User: The target is biotin--[acetyl-CoA-carboxylase] ligase from Verrucomicrobiota: MTSGRKFKGLGSRVEWHESLGSTNDRALEIVLEHGREAEGWIVGAEAQTAGRGRKGAQWLCEPGRGLAFSLVLCPRWERRYWGWLSLGAALSVCTGGPEPLGLAPSIKWPNDVLVEDRKVCGILIETRGPCAVVGIGLNVNESALPPELGAISLFQLLGREVDREELVGQIREKMTELLELDPQVIAERVWERLAWKDKVVVTASGRKGRIRGFGENGELKVETPGELLTLCDPEGVRLAERLY

The starting minibinder is: MTITIYVTEEAPASDPGARARIRALFERGKRFLERYLRRQLPGARIDVRMTMEVEPEGDRVKYIAILHIDSDDPRVSLRASRVWRALRAELDR

Modelled complex:
Amino acid sequence: MTSGRKFKGLGSRVEWHESLGSTNDRALEIVLEHGREAEGWIVGAEAQTAGRGRKGAQWLCEPGRGLAFSLVLCPRWERRYWGWLSLGAALSVCTGGPEPLGLAPSIKWPNDVLVEDRKVCGILIETRGPCAVVGIGLNVNESALPPELGAISLFQLLGREVDREELVGQIREKMTELLELDPQVIAERVWERLAWKDKVVVTASGRKGRIRGFGENGELKVETPGELLTLCDPEGVRLAERLY
Amino acid sequence: MTITIYVTEEAPASDPGARARIRALFERGKRFLERYLRRQLPGARIDVRMTMEVEPEGDRVKYIAILHIDSDDPRVSLRASRVWRALRAELDR
């Protein structure tokens, strides 16, 4: 399970683009071309014209304000544990971004980082062969975001600009540390930050329940009357107590 | 440590001098980056190589400079966005 200290090159190769359709798509191309030798590459862009979220949603990045980048990981973990990559990336963003800035982020299973229950970061994992591409979209210096997105930037929370390059560096460092952790440690640290542990949530199928923990591979355990559900679908959950 | 910087210029497909002008602009950018990085990372080994790709898009042509920066200083990879911004500003001058 533990990969040991085999991975060392996160950020040894970095591409920075003026504009891309999607940093994930470019990173997937790099994986296709280089196989396992793509490990450690980072692809960033000032703008994405076709940025993706989960289930076909869009991620838009304001040039110079937001932060969009992808990291190529080729974990030595057994493939079944790759289910932890999304939550682990969210943990790395929390510990490398908002927390050092004095904010108290939470993780909305399976792939969002929230501050004050508003989204500051979305994460999208896409795999190809021996590698996983970790796409990170972080709202950094946007002064206003569409209110219908339920989103907020670090600038809006702090009242000051944040150095985007410093954030990339800090998040890279935390992602490197993540690769040294057993899934159980990842689960514990994610649980400490998990949103809505004390609330009723609604599954995509409309079932109401309470979050109880994680499955072996990052699934969400939700207790409903008479049944403990195991959610592995990225459709996520929402709070029962507010409109979404 | 290697970073690769992509910057783009466009011109009408009907402009016969654009390729040469844009190549010269990108070469100025490369020389700027060499100087910029030597100042930012004194004592570091810095190697900058550039290639240019040409992508027709209808009645316009997109020119992409690909600048490969190799260094023995690990700090170079932490600065990719900053390096991009400095280059973009120089090209827009």

Where does it sit?

Model: Its first strand pairs, backbone to backbone, with the target from Ser12 to Glu18. Its third helix covers target Val14 and Trp16 and reaches Asp163, Arg164 and Glu165. All structures and outcomes here are predicted, not measured.

User: What does p.Ser77Tyr + p.Ala80Glu do to the binder?

Model: Predicted binding is much weaker. Binder Ser77 originally hydrogen-bonds to target Arg172 and the Gly11 backbone, while binder Ala80 rests against target Val14 and Trp16. The candidate cannot be placed reliably. A bulky ring or a charge on that nonpolar patch could be responsible. The start remains the parent sequence.

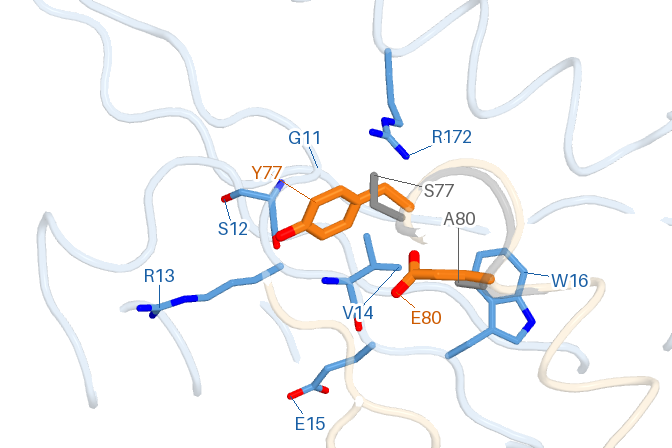
p.Ser77Tyr + p.Ala80Glu overlaid on the parent pose near target Gly11, Val14, Trp16 and Arg172, with old side chains gray, new ones orange and target residues blue. Each close-up shows one of several predicted models, with close polar atoms joined by dashes; some don't hold up in repeat predictions, and the text doesn't count them.

User: What about p.Thr4Ile?

Model: It is expected to help. Binder position 4 keeps its backbone bonds to target Val14 and Trp16 and now lies against Arg13 as well as Glu15, although binder Ile3 eases off target Val14. Isoleucine suits a strand and probably covers the hydrocarbon stems of those charged side chains better. This becomes the parent sequence.

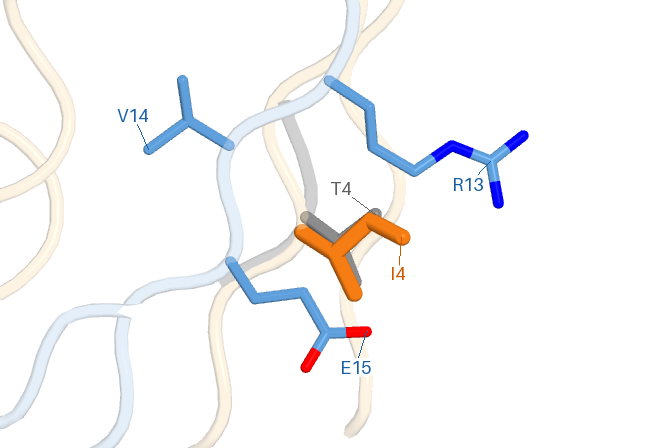
p.Thr4Ile beside target Arg13, Val14 and Glu15.

User: And p.Tyr6Arg + p.Ser77Ala?

Model: The pair is predicted to impair binding severely, so it is dropped. Binder Tyr6 lies against target Glu15 and His17 in the parent sequence. The candidate loses both that ring and the hydrogen-bonding hydroxyl of binder Ser77, and no dependable pose shows which matters more.

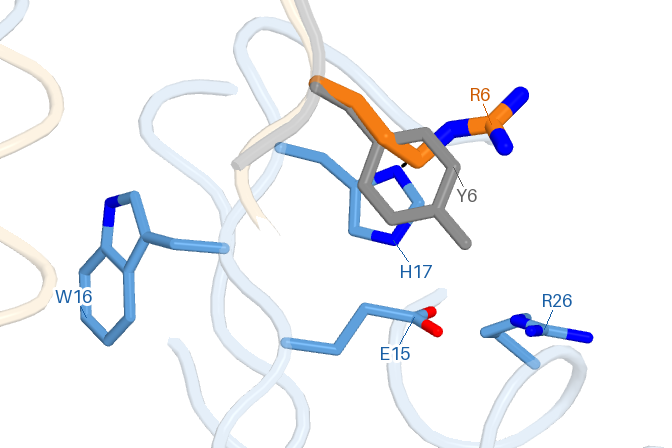
p.Tyr6Arg near target Glu15, His17 and Arg26.

User: How does p.Met1Leu + p.Tyr6Lys fare?

Model: Predicted binding is far weaker, and the parent sequence stays. There, binder Met1 touches target Ser12 and binder Tyr6 covers target Glu15 and His17. The new contacts are uncertain. A flexible, charged lysine may replace the ring poorly, but its effect is not isolated.

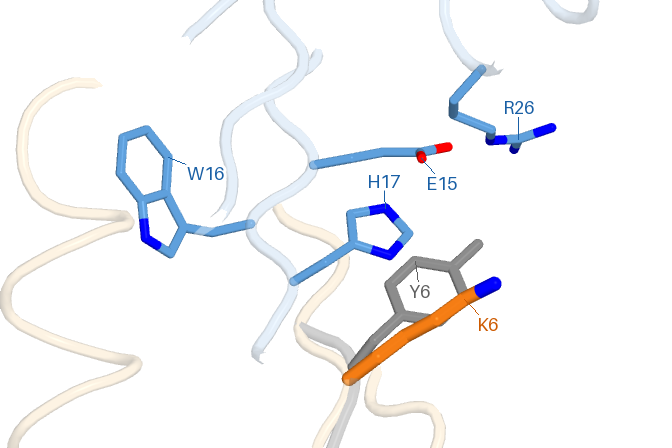
p.Tyr6Lys near target Glu15, His17 and Arg26.

User: What happens with p.Ile5Tyr + p.Ser77Tyr?

Model: This is expected to hurt badly and is not kept. Binder Ile5 only grazes target Trp16, whereas binder Ser77 bonds to target Gly11 and Arg172. Again no convincing complex forms with Tyr77, which suggests crowding, though each such candidate carries another mutation.

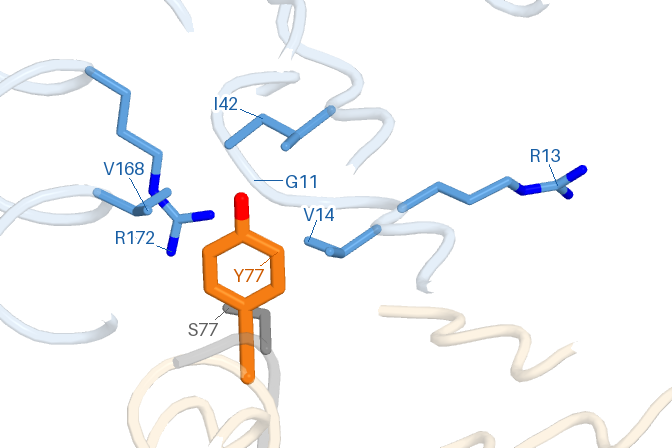
p.Ser77Tyr overlaid on the parent pose near target Gly11, Val14, Val168 and Arg172.

User: And p.Ile4Val + p.Arg85Pro?

Model: Predicted binding is much weaker, so the parent sequence stands. Valine shortens the side chain that covers target Arg13 and Glu15. Proline removes a positive charge near target Arg164, which might ease repulsion, but it can also break the binder's helix. Without a trustworthy pose, the cause stays open.

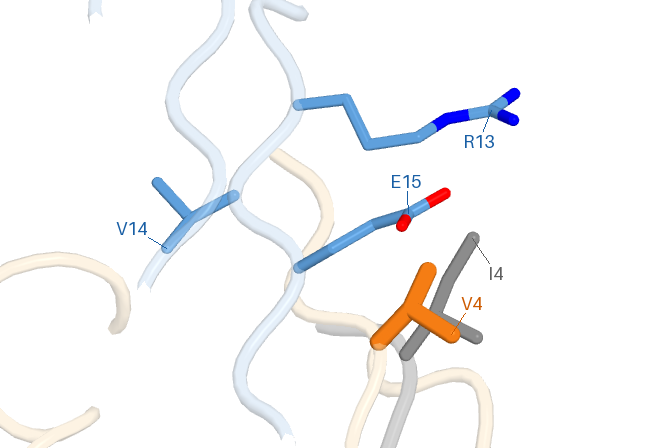
p.Ile4Val beside target Arg13, Val14 and Glu15.

User: What does p.Ala80Leu do?

Model: It is predicted to impair binding and is set aside. Alanine touches target Val14 and Trp16, whereas leucine touches Trp16 and Glu165. Binder Ser77 gains contact with target Leu10 but loses its bond to Arg172, and binder Ser81 loses its contacts with target Trp16 and Glu46. The larger side chain seems to displace its neighbors.

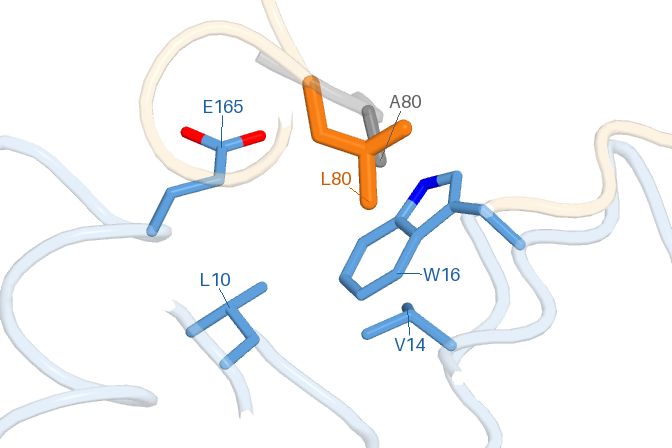
p.Ala80Leu among target Leu10, Val14, Trp16 and Glu165.

User: What about p.Ser77Thr + p.Ala80Pro?

Model: Predicted binding is stronger. Binder Thr77 gives up serine's hydrogen bonds and just brushes target Phe7, while binder Pro80 keeps alanine's contacts and adds target Glu165. Binder Arg79 now forms salt bridges with target Asp163 and Glu166, though contacts with target Ser12, Arg13 and Glu46 are lost elsewhere. Proline often fits at the start of a helix and may help position the preceding loop, but neither mutation can be credited alone. Both enter the parent sequence.

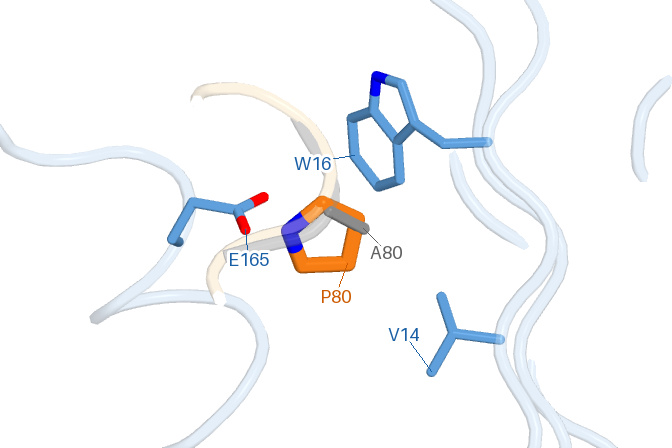
p.Ala80Pro beside target Val14, Trp16 and Glu165.

User: How does p.Tyr6Thr compare?

Model: It is predicted to improve binding. The ring's packing against target Glu15 and Trp16 goes, but strand pairing and contact with His17 remain. Threonine adds hydrogen bonds to target His17 and the Glu18 backbone, plausibly because its hydroxyl sits close to the paired strands. It is carried forward.

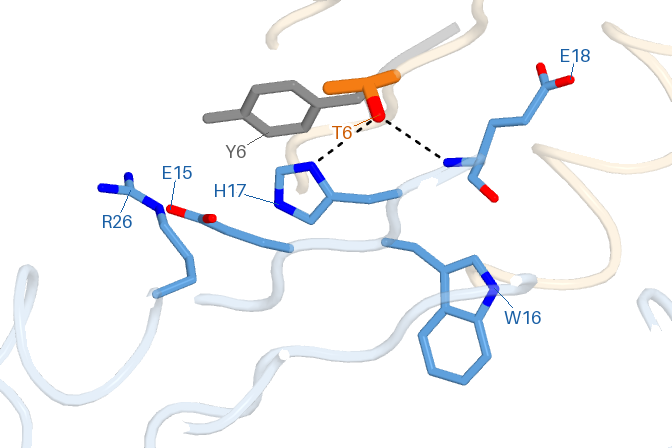
p.Tyr6Thr near target Glu15, Trp16, His17 and Glu18.

User: And p.Thr6Val?

Model: That is expected to hurt greatly. Valine keeps the strand pairing and still touches target His17, and binder Thr77 gains contact with target Phe7, but the side-chain hydrogen bonds to target His17 and Glu18 vanish. Since valine is nearly threonine's shape, the missing hydroxyl is the likely cause. Thr6 stays.

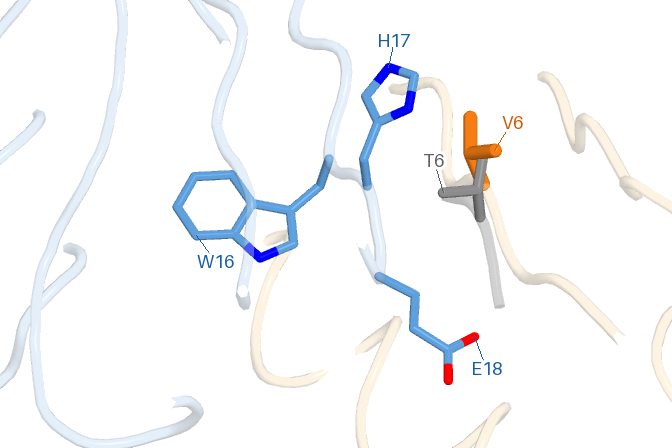
p.Thr6Val beside target Trp16, His17 and Glu18.

User: What comes of p.Arg79Glu + p.Pro80Leu?

Model: Predicted binding is far weaker, so neither is kept. Binder Glu79 makes no lasting contact where arginine bridges to target Asp163 and Glu166, probably because like charges repel. Binder Leu80 holds target Val14 and Trp16 but lacks proline's contacts with Leu10 and Glu165. Gains elsewhere, including a salt bridge from binder Arg85 to target Glu165, apparently cannot compensate.

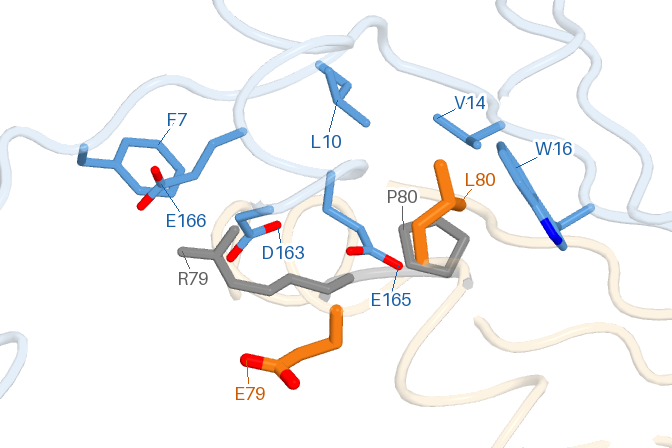
p.Arg79Glu + p.Pro80Leu near target Val14, Trp16, Asp163, Glu165 and Glu166.

User: What about p.Ile3Val + p.Pro80Tyr?

Model: This candidate is expected to hurt, leaving the parent sequence unchanged. Binder Val3, like isoleucine, hardly reaches target Val14. Binder Tyr80 contacts target Val14, Trp16 and Glu165, adding a backbone hydrogen bond to Glu165, but loses Leu10. Binder Arg79 loses its bridge to target Asp163, and binder Ser81 its packing on target Trp16 and hydrogen bond to Glu165. Bulk at position 80 may again be unsettling the neighbors.

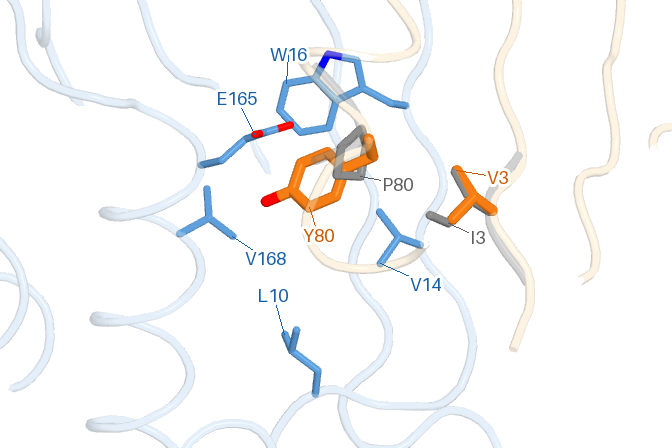
p.Ile3Val + p.Pro80Tyr near target Leu10, Val14, Trp16 and Glu165.

User: And p.Ile3Tyr?

Model: Predicted binding is weaker, so it is dropped. Tyrosine rests on target Val14, which isoleucine only skims, and binder Ser81 gains a hydrogen bond to target Glu46. These contacts do not explain the decline.

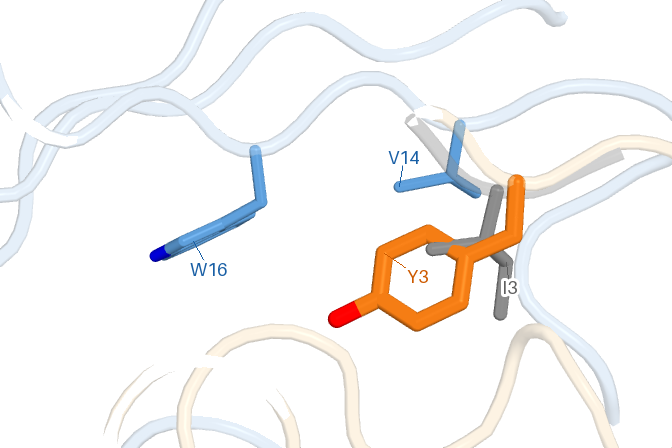
p.Ile3Tyr beside target Val14 and Trp16.

User: And p.Ile3Leu?

Model: It is expected to help and joins the parent sequence. Leucine also closes the gap to target Val14. Binder Ser81 bonds to target Glu46 and trades a hydrogen bond to Glu165 for packing, while binder Arg82 loses its salt bridge to target Asp163. Tyrosine reaches Val14 too, so the advantage may lie in how a smaller, wholly nonpolar side chain fits.

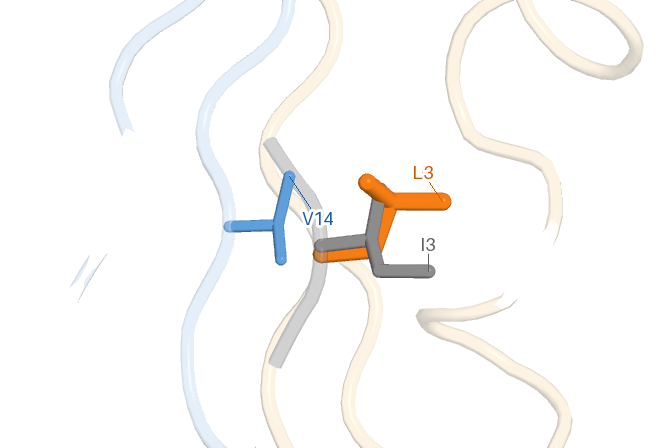
p.Ile3Leu beside target Val14.

User: What does p.Thr6Ser do?

Model: Predicted binding is about the same. Serine reproduces threonine's contacts, including the hydrogen bonds to target His17 and the Glu18 backbone, suggesting that the methyl group matters little. The parent sequence keeps Thr6.

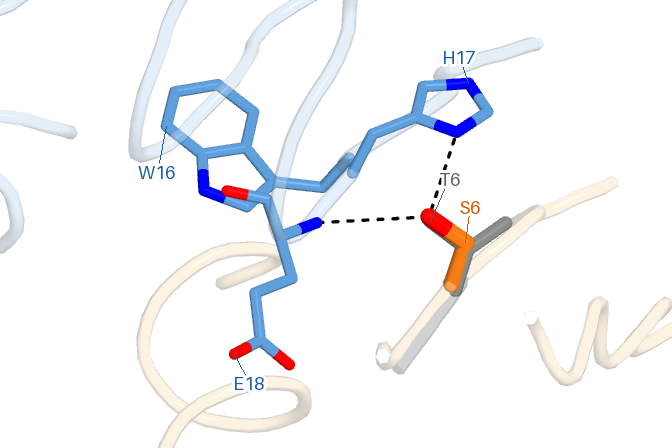
p.Thr6Ser beside target Trp16, His17 and Glu18.

User: How about p.Thr6Trp?

Model: It is predicted to impair binding, so Thr6 remains. Tryptophan preserves strand pairing and leans on target His17, but lacks the hydroxyl's hydrogen bonds. New contacts elsewhere, with target Gly9, Leu10 and Arg13, may soften that loss.

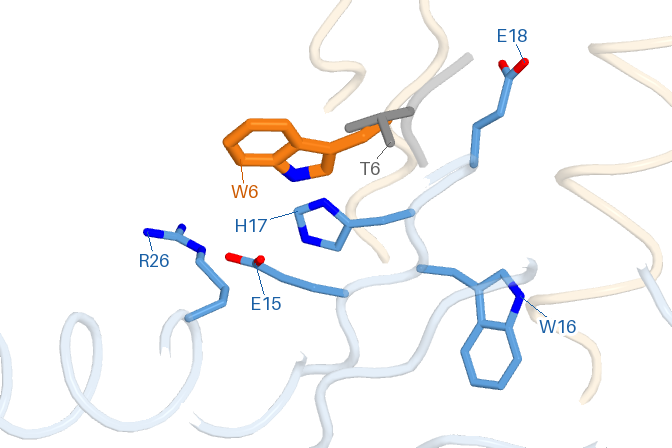
p.Thr6Trp near target Glu15, His17, Glu18 and Arg26.

User: Which candidate is best overall?

Model: The one carrying p.Ile3Leu + p.Thr4Ile + p.Tyr6Thr + p.Ser77Thr + p.Ala80Pro. Its predicted binding is much stronger than the start's, and its interface is modelled with confidence.

Its sequence is: MTLIITVTEEAPASDPGARARIRALFERGKRFLERYLRRQLPGARIDVRMTMEVEPEGDRVKYIAILHIDSDDPRVTLRPSRVWRALRAELDR

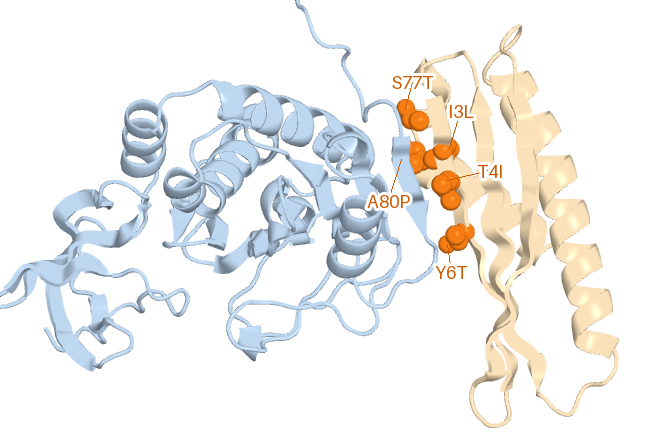
The whole final complex, with the target pale blue, the binder pale orange and side chains that differ from the start as orange spheres.

User: What does this target want from a binder?

Model: The predictions favor a strand paired along target Ser12 to Glu18. On it, they prefer leucine at binder position 3 against target Val14, isoleucine at 4 over target Glu15, and threonine or serine at 6 to hydrogen-bond with target His17 and the Glu18 backbone.

On the helical side, they favor compact residues at binder positions 77 and 80, with threonine and proline together doing best, and arginine at 79 facing target Asp163, Glu165 and Glu166. Binder Ser81 and Trp84 cover target Trp16, and binder Arg88 pairs with target Glu18, though no mutation tests them.

They disfavor tyrosine at binder position 3, losing the short hydroxyl side chain at 6, and bulk at 80. Positive charge at 6, tyrosine at 77, glutamate at 79 or 80 and proline at 85 also look best avoided, though that evidence comes only from paired mutations.